User: The target is a beta-lactamase-inhibitor-like, PepSY-like protein from Arcicella, possibly a single domain of it. Where does this minibinder sit on it?

Target: MKSSITILVVLMLCVSCKEESTTTVHKYFDLKTAITHQISVLDKTKPTFSKTVWSENVPETKEVKIEDWSKEFELFLQTDLNKPAYLNSYEVSKSDSSIVYQLKKSENLPVKNIKILLKNNRLTALDATIANQNYLYETDKHVKMTLVDNVVNYYLIEGTQKLVFGDKKAFKVEAKVKK

Starting binder: MTKEERVAMLFEEMLEEMRAAFRFLKREGKPDKEILEAFIEAFNEFISDLIIEEGILVGRKAPEEFRRFLNELFG

Folding the sequences together gives this model.
């Protein structure tokens, strides 16, 4: 049992970094490709960002070069809706330059709402709400980014986490590219 | 307080909350497999938040300590 539990824990932790390899559905805007492209660009150009973190409601600002953009943007990657399980789960509202995905009332999936702004069919802004829960914890996350000239110049990640017996803990991160 | 000290404090606080939750969930009759899965999900959310807040240095030591914690509870 102990060896089996240890192996399972290690596999579960490793698997949390993997995505399914099946051919994806192409029903929704391809956020995965757009965000993956930004990760590649930012990992190559290594721009300096002015990053502000609120811990216990006290802001701290530092100018940093992010070491690993795929980890920094992990929550943005979670906004990819092109998965078989999500095929009919979202109401879609479109205008000339925007798309809104709203989780249907009858569905219980992590991504609750996405707003996408487009220019010439390219992502210029993303705003999403992601919520997860089980009987141990609940999380509520809000993520936002904007792009200028097809490169991310701003992002915000904020949220709360609560374990069933713990206090609700909040965090907020906001970052702007430094010229 | 240094970044490393803050991370350690937050991680220990999470583990203490999980220990209390474990005792409660066992009393409620939840199967070990369900408790373990919920704990792994919670840990992954916690680590993701810490990496965003405090940087990538968090990611190497915390999984090893979490693994030991799980073995203590479920072993």
């Amino acid at each position: 049992m102990k060896s089996s539990i240890t192996i399972l824990v290690v596999l579960m932790l490793c698997v949390s970094c993997k995505e399914e390899s099946t051919t994806t559905v192409h029903k929704y805007f391809d956020l995965k490709t757009a965000i993956t492209h930004q990760i590649s660009v930012l990992d190559k150009t290594k721009p300096t960002f002015s990053k502000t973190v609120w811990s216990e409601n006290v802001p701290e600002t530092k100018e940093v070069k992010i070491e690993d953009w795929s980890k920094e943007f992990e929550l943005f990657l979670q906004t990819d809706l092109n998965k078989p399980a999500y095929l009919n789960s979202y109401e879609v509202s479109k205008s000339d330059s925007s798309i809104v995905y709203q989780l249907k009332k009858s569905e219980n999936l992590p991504v609750k709402n996405i707003k996408i702004l487009l220019k010439n069919n390219r992502l210029t802004a993303l705003d999403a709400t992601i919520a997860n829960q089980n009987y141990l914890y609940e999380t509520d996350k809000h993520v936002k980014m904007t792009l200028v000239d097809n490169v991310v110049n701003y992002y915000l990640i904020e949220g709360t986490q609560k374990l069933v017996f713990g206090d609700k803990k909040a965090f907020k991160v906001e970052a702007k590219v430094k010229k | 307080m240094t970044k490393e000290e803050r991370v350690a404090m937050l991680f220990e606080e999470m583990l203490e909350e999980m220990r209390a939750a474990f005792r409660f969930l066992k009393r409620e009759g939840k199967p070990d497999k369900e408790i373990l899965e919920a704990f792994i999900e919670a840990f992954n959310e916690f680590i993701s938040d810490l990496i965003i807040e405090e940087g990538i240095l968090v990611g190497r030591k915390a999984p090893e300590e979490f693994r030991r914690f799980l073995n203590e509870l479920f072993g």

Advisor: Mainly across the target's strands and two loops, one carrying Tyr135 and Leu136, the other Phe165. Binder helices 1 and 2 make most of the contacts. All structures and effects on binding here come from computation, not laboratory measurement. Each variant is compared with the working design, the best so far.

User: What happens with F24Y and N71Y?

Advisor: The variant scores level with the start, so neither swap stays. In helix 1, Tyr24 rests against target Phe165 as phenylalanine does, suggesting either ring serves. Asn71 in helix 3 only grazes target Lys2, and tyrosine finds no lasting partner.

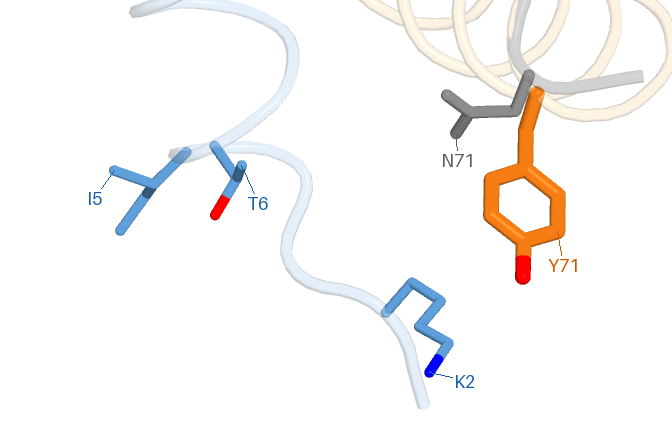
N71Y is shown with target Lys2, Ile5 and Thr6, with the old side chain gray, the new one orange and target residues blue. Only one of the repeated predictions is pictured each time, with dashes for its possible hydrogen bonds; only those that persist from model to model count as bonds in the text.

User: And A20K with K33E?

Advisor: This pair is predicted to strengthen binding, and both swaps enter the working design. Ala20 in helix 1 hardly reaches target Phe165, whereas lysine lies against it, plausibly using its long hydrocarbon stem. Position 33 stays off the interface, making Lys20 the likelier contributor, though neither swap is tested alone.

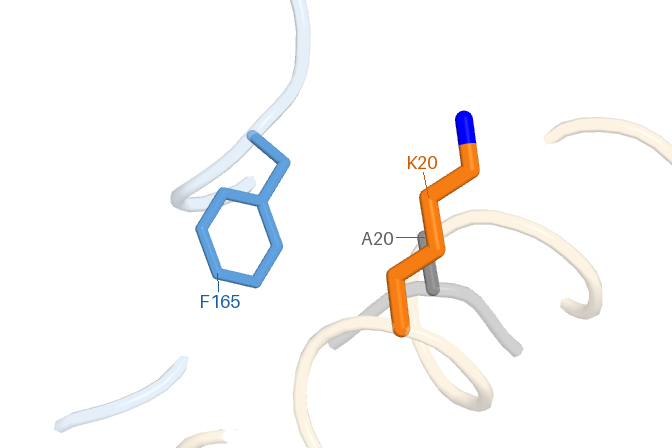
A20K is shown with target Phe165.

User: How about E41A and A62F?

Advisor: Little change is expected, and the working design stands. In helix 2, Ala41 still meets target Tyr137 but loses glutamate's hydrogen bond to target Asn134, which therefore looks dispensable. Position 62 in helix 3 has no stable contact either way.

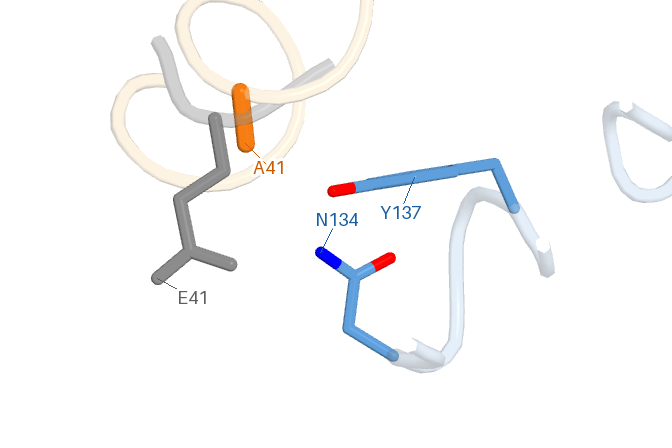
E41A appears with target Asn134 and Tyr137.

User: What do E17Y and M18V do?

Advisor: They are expected to hurt and are dropped. In helix 1, Glu17 touches target Leu163 and hydrogen-bonds to the backbone of target Gly166, while Met18 meets target Leu136. The variant cannot be placed reliably, so crowding by tyrosine and lost reach with valine are only possibilities.

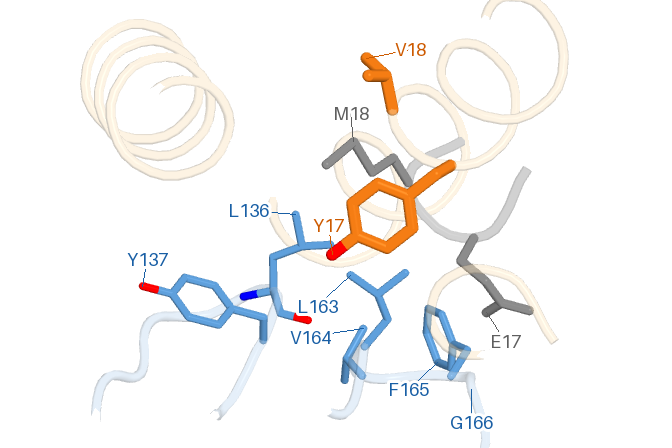
E17Y and M18V are overlaid on the earlier pose, with target Leu136, Leu163 and Gly166.

User: And E17F with E41M?

Advisor: This scores below the working design and is set aside. Its placement is uncertain, and neither new side chain can hydrogen-bond like glutamate. Since position 41 tolerates alanine, suspicion falls on a second bulky ring at 17.

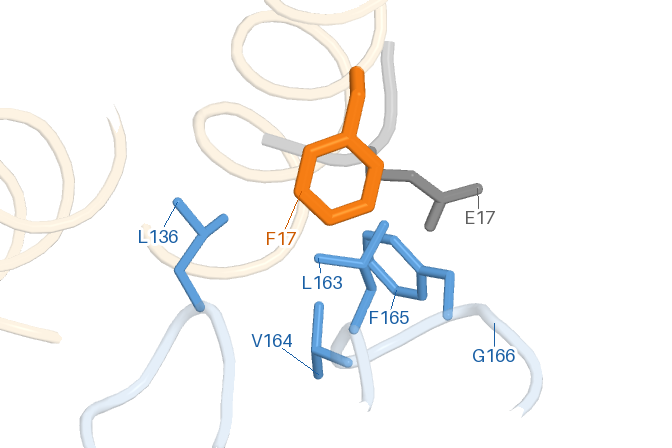
E17F is shown with target Leu163, Phe165 and Gly166.

User: What about A38W and F46M?

Advisor: Predicted binding is about the same, so neither is kept. In helix 2, Trp38 retains the backbone hydrogen bond to target Asn134 and also reaches target Tyr135. Met46 keeps phenylalanine's contacts with target Tyr137 and Gln161 but loses target Leu163. Gains and losses may cancel.

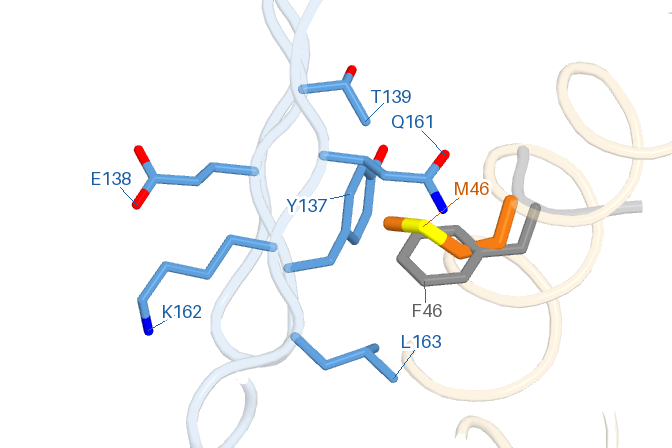
F46M appears with target Tyr137, Gln161 and Leu163.

User: How do I52Q and L57E fare?

Advisor: They score far below the working design and are discarded, with no dependable bound structure. Ile52 in helix 2 nestles against target Ile157 and Val173, a nonpolar patch that probably suits glutamine poorly. Leu57 has no steady target partner, although a charge there could disturb the binder's own helix 3.

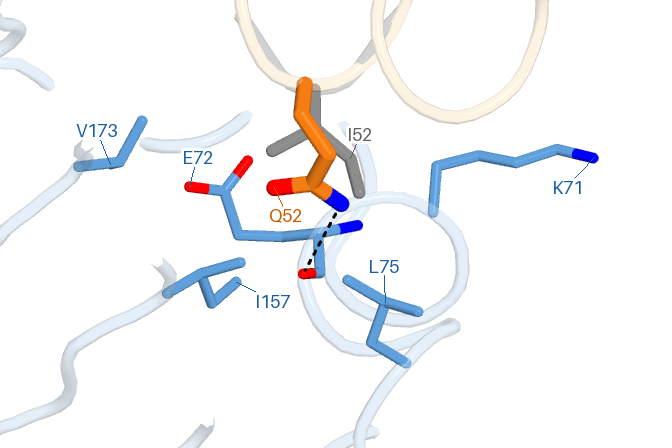
I52Q is shown with target Ile157 and Val173.

User: And A21Q with E37Y?

Advisor: Binding is predicted to weaken sharply, so both are dropped. Ala21 in helix 1 sits against target Phe165, while Glu37 in helix 2 merely brushes target Asn134. Glutamine may not fit in alanine's space, but there is no trustworthy pose to check.

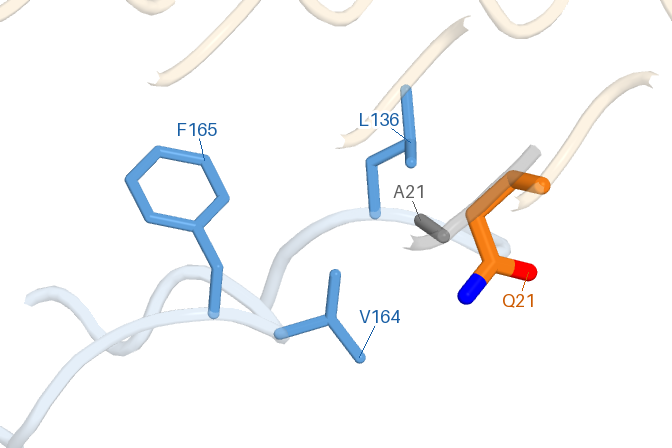
A21Q appears with target Leu136, Val164 and Phe165.

User: What comes of K20I and A38I?

Advisor: They are expected to hurt badly and are not kept. The swaps replace Lys20, beside target Phe165, and Ala38, beside target Asn134, leaving the binder's placement unresolved. Isoleucine branches close to the backbone, which may be awkward at either helical position.

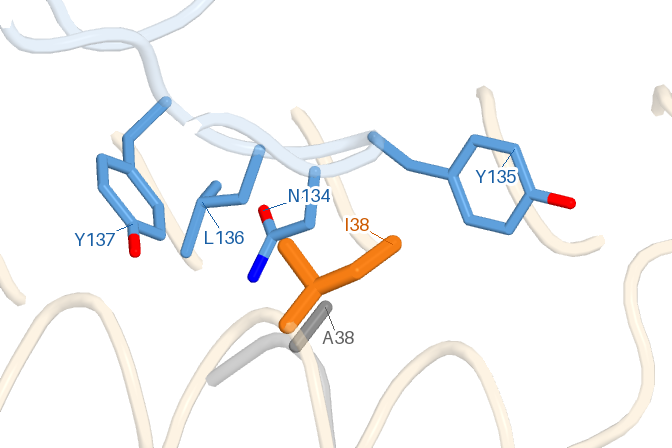
A38I is overlaid on the earlier pose, with target Asn134, Tyr135 and Leu136.

User: How about E41I and E53M?

Advisor: The variant roughly ties with the working design, which stays. Ile41 gives up glutamate's contacts with target Asn134 and Tyr137. Further along helix 2, Met53 keeps target Phe171 and adds target Val53, perhaps offsetting that loss.

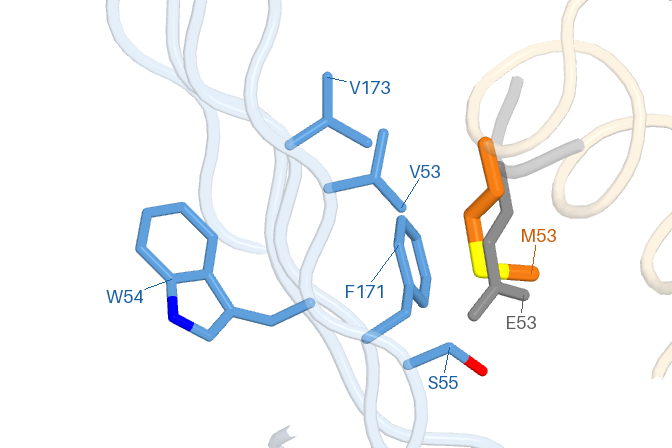
E53M is shown with target Val53 and Phe171.

User: And F46Q with F66R?

Advisor: These are predicted to weaken binding and are left out. Phe46 spans target Tyr137, Gln161 and Leu163, and Phe66 in helix 3 touches target Leu13. No clear pose emerges, but replacing both rings with polar side chains probably costs hydrophobic packing.

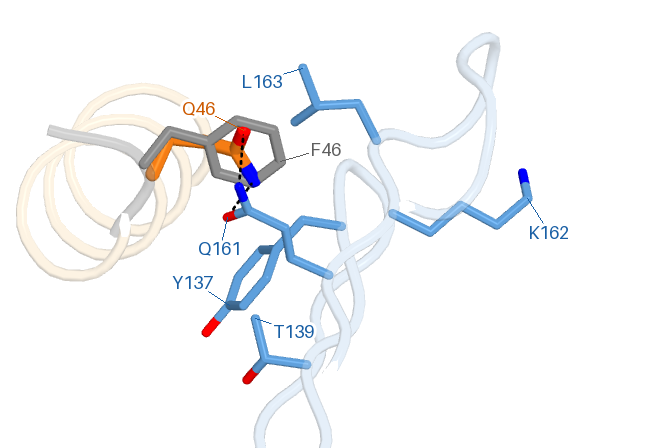
F46Q appears with target Tyr137, Gln161 and Leu163.

User: What do R6T and E34W do?

Advisor: The pair scores far below the working design and is dropped. Arg6 in helix 1 only skims target Ser55, whereas Glu34 in helix 2 leans on target Tyr135 and hydrogen-bonds to it. Tryptophan may be too bulky there, though the complex is too uncertain to tell.

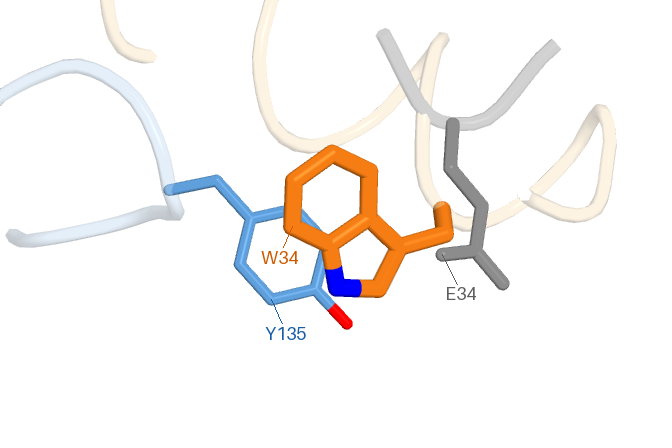
E34W is overlaid on the earlier pose, with target Tyr135.

User: And E33P with E41R?

Advisor: They are expected to hurt greatly, so neither stays. Position 33 has no regular target contact, but proline could distort helix 2. Arginine reverses the charge beside target Asn134 and Tyr137. Without a reliable structure, either could be responsible.

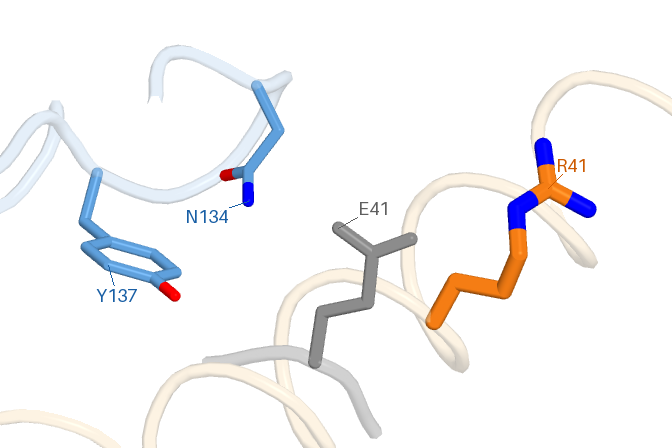
E41R is shown with target Asn134 and Tyr137.

User: What about L25F and A38L?

Advisor: This variant scores far above the working design and replaces it. In helix 1, Phe25 keeps leucine's contact with target Tyr135 and adds target Leu136. Leu38 also reaches that leucine, staying against target Asn134 without the backbone hydrogen bond. Covering this loop with nonpolar side chains from both helices plausibly explains the gain. The binder also shifts, and its Glu17 regains a salt bridge to target Lys169, so neither swap earns sole credit.

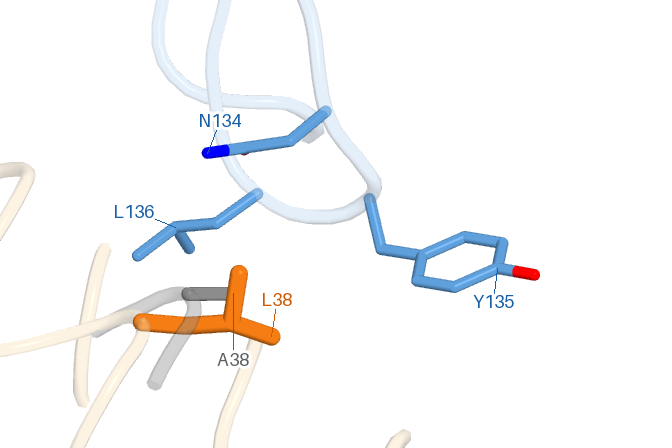
A38L appears with target Asn134, Tyr135 and Leu136.

User: How do E17N and D49V fare?

Advisor: They are expected to help, and both join the working design. Asn17 still touches target Leu163 but loses target Gly166 and the salt bridge to target Lys169. In helix 2, Val49 gives up aspartate's salt bridge to target Lys141, keeps target Phe171 and adds target Gln161. Binder Met14 now meets target Leu163 too. Exposed salt bridges often contribute little, so better packing may outweigh them.

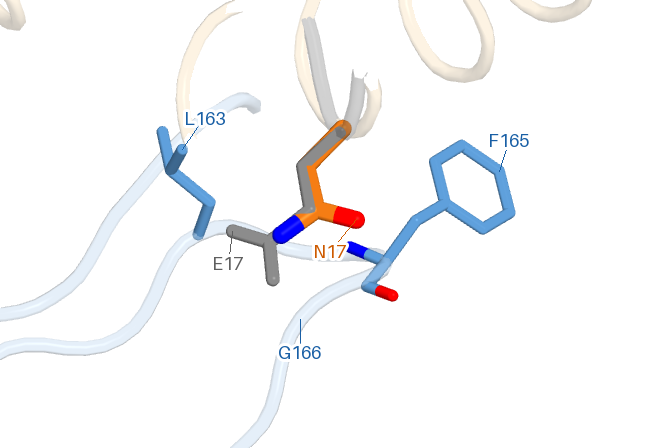
E17N is shown with target Leu163, Phe165 and Gly166, with the old binder overlaid on the new pose.

User: And E45D with E53L?

Advisor: Binding is predicted to weaken, so neither is adopted. In helix 2, Asp45 keeps target Tyr137 and the salt bridge to target Lys141, adding a hydrogen bond to target Thr139. Leu53 keeps target Val53 and adds target Phe171. Contacts elsewhere both come and go, and they do not explain the decline.

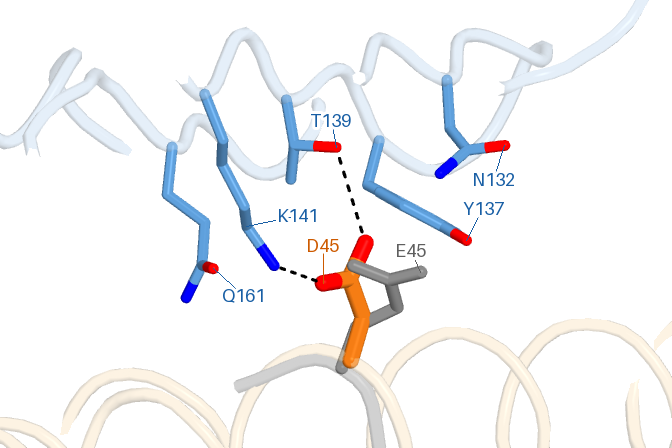
E45D appears with target Tyr137, Thr139 and Lys141.

User: Which design comes out best overall?

Advisor: The one carrying A20K, K33E, L25F, A38L, E17N and D49V. It scores far above the start, and its interface is modelled with confidence.

Final binder: MTKEERVAMLFEEMLENMRKAFRFFKREGKPDEEILELFIEAFNEFISVLIIEEGILVGRKAPEEFRRFLNELFG

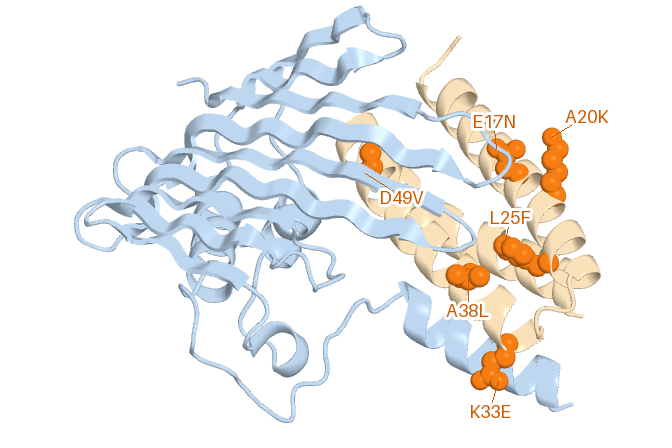
The final complex shows the target in pale blue, the binder in pale orange and side chains changed from the start as orange spheres.

User: So what does this target want from a binder?

Advisor: The predictions favor nonpolar cover over both loops. Binder Phe25, Leu38 and Phe39 gather around target Leu136, while a long Lys20, small Ala21 and aromatic residue 24 meet target Phe165. Along the strands, they favor a large hydrophobic residue at binder position 46 against target Tyr137, Val49 against target Phe171, and Ile52 against target Ile157 and Val173. Compact Asn17 suits the space beside target Leu163, and Glu45 supplies a salt bridge to target Lys141.

They disfavor variants with rings at binder position 17, glutamine at 21, 46 or 52, isoleucine at 20 and 38, tryptophan at 34, Pro33 with Arg41, or Asp45 with Leu53. Because every swap comes paired with another, these preferences for individual positions remain inferences.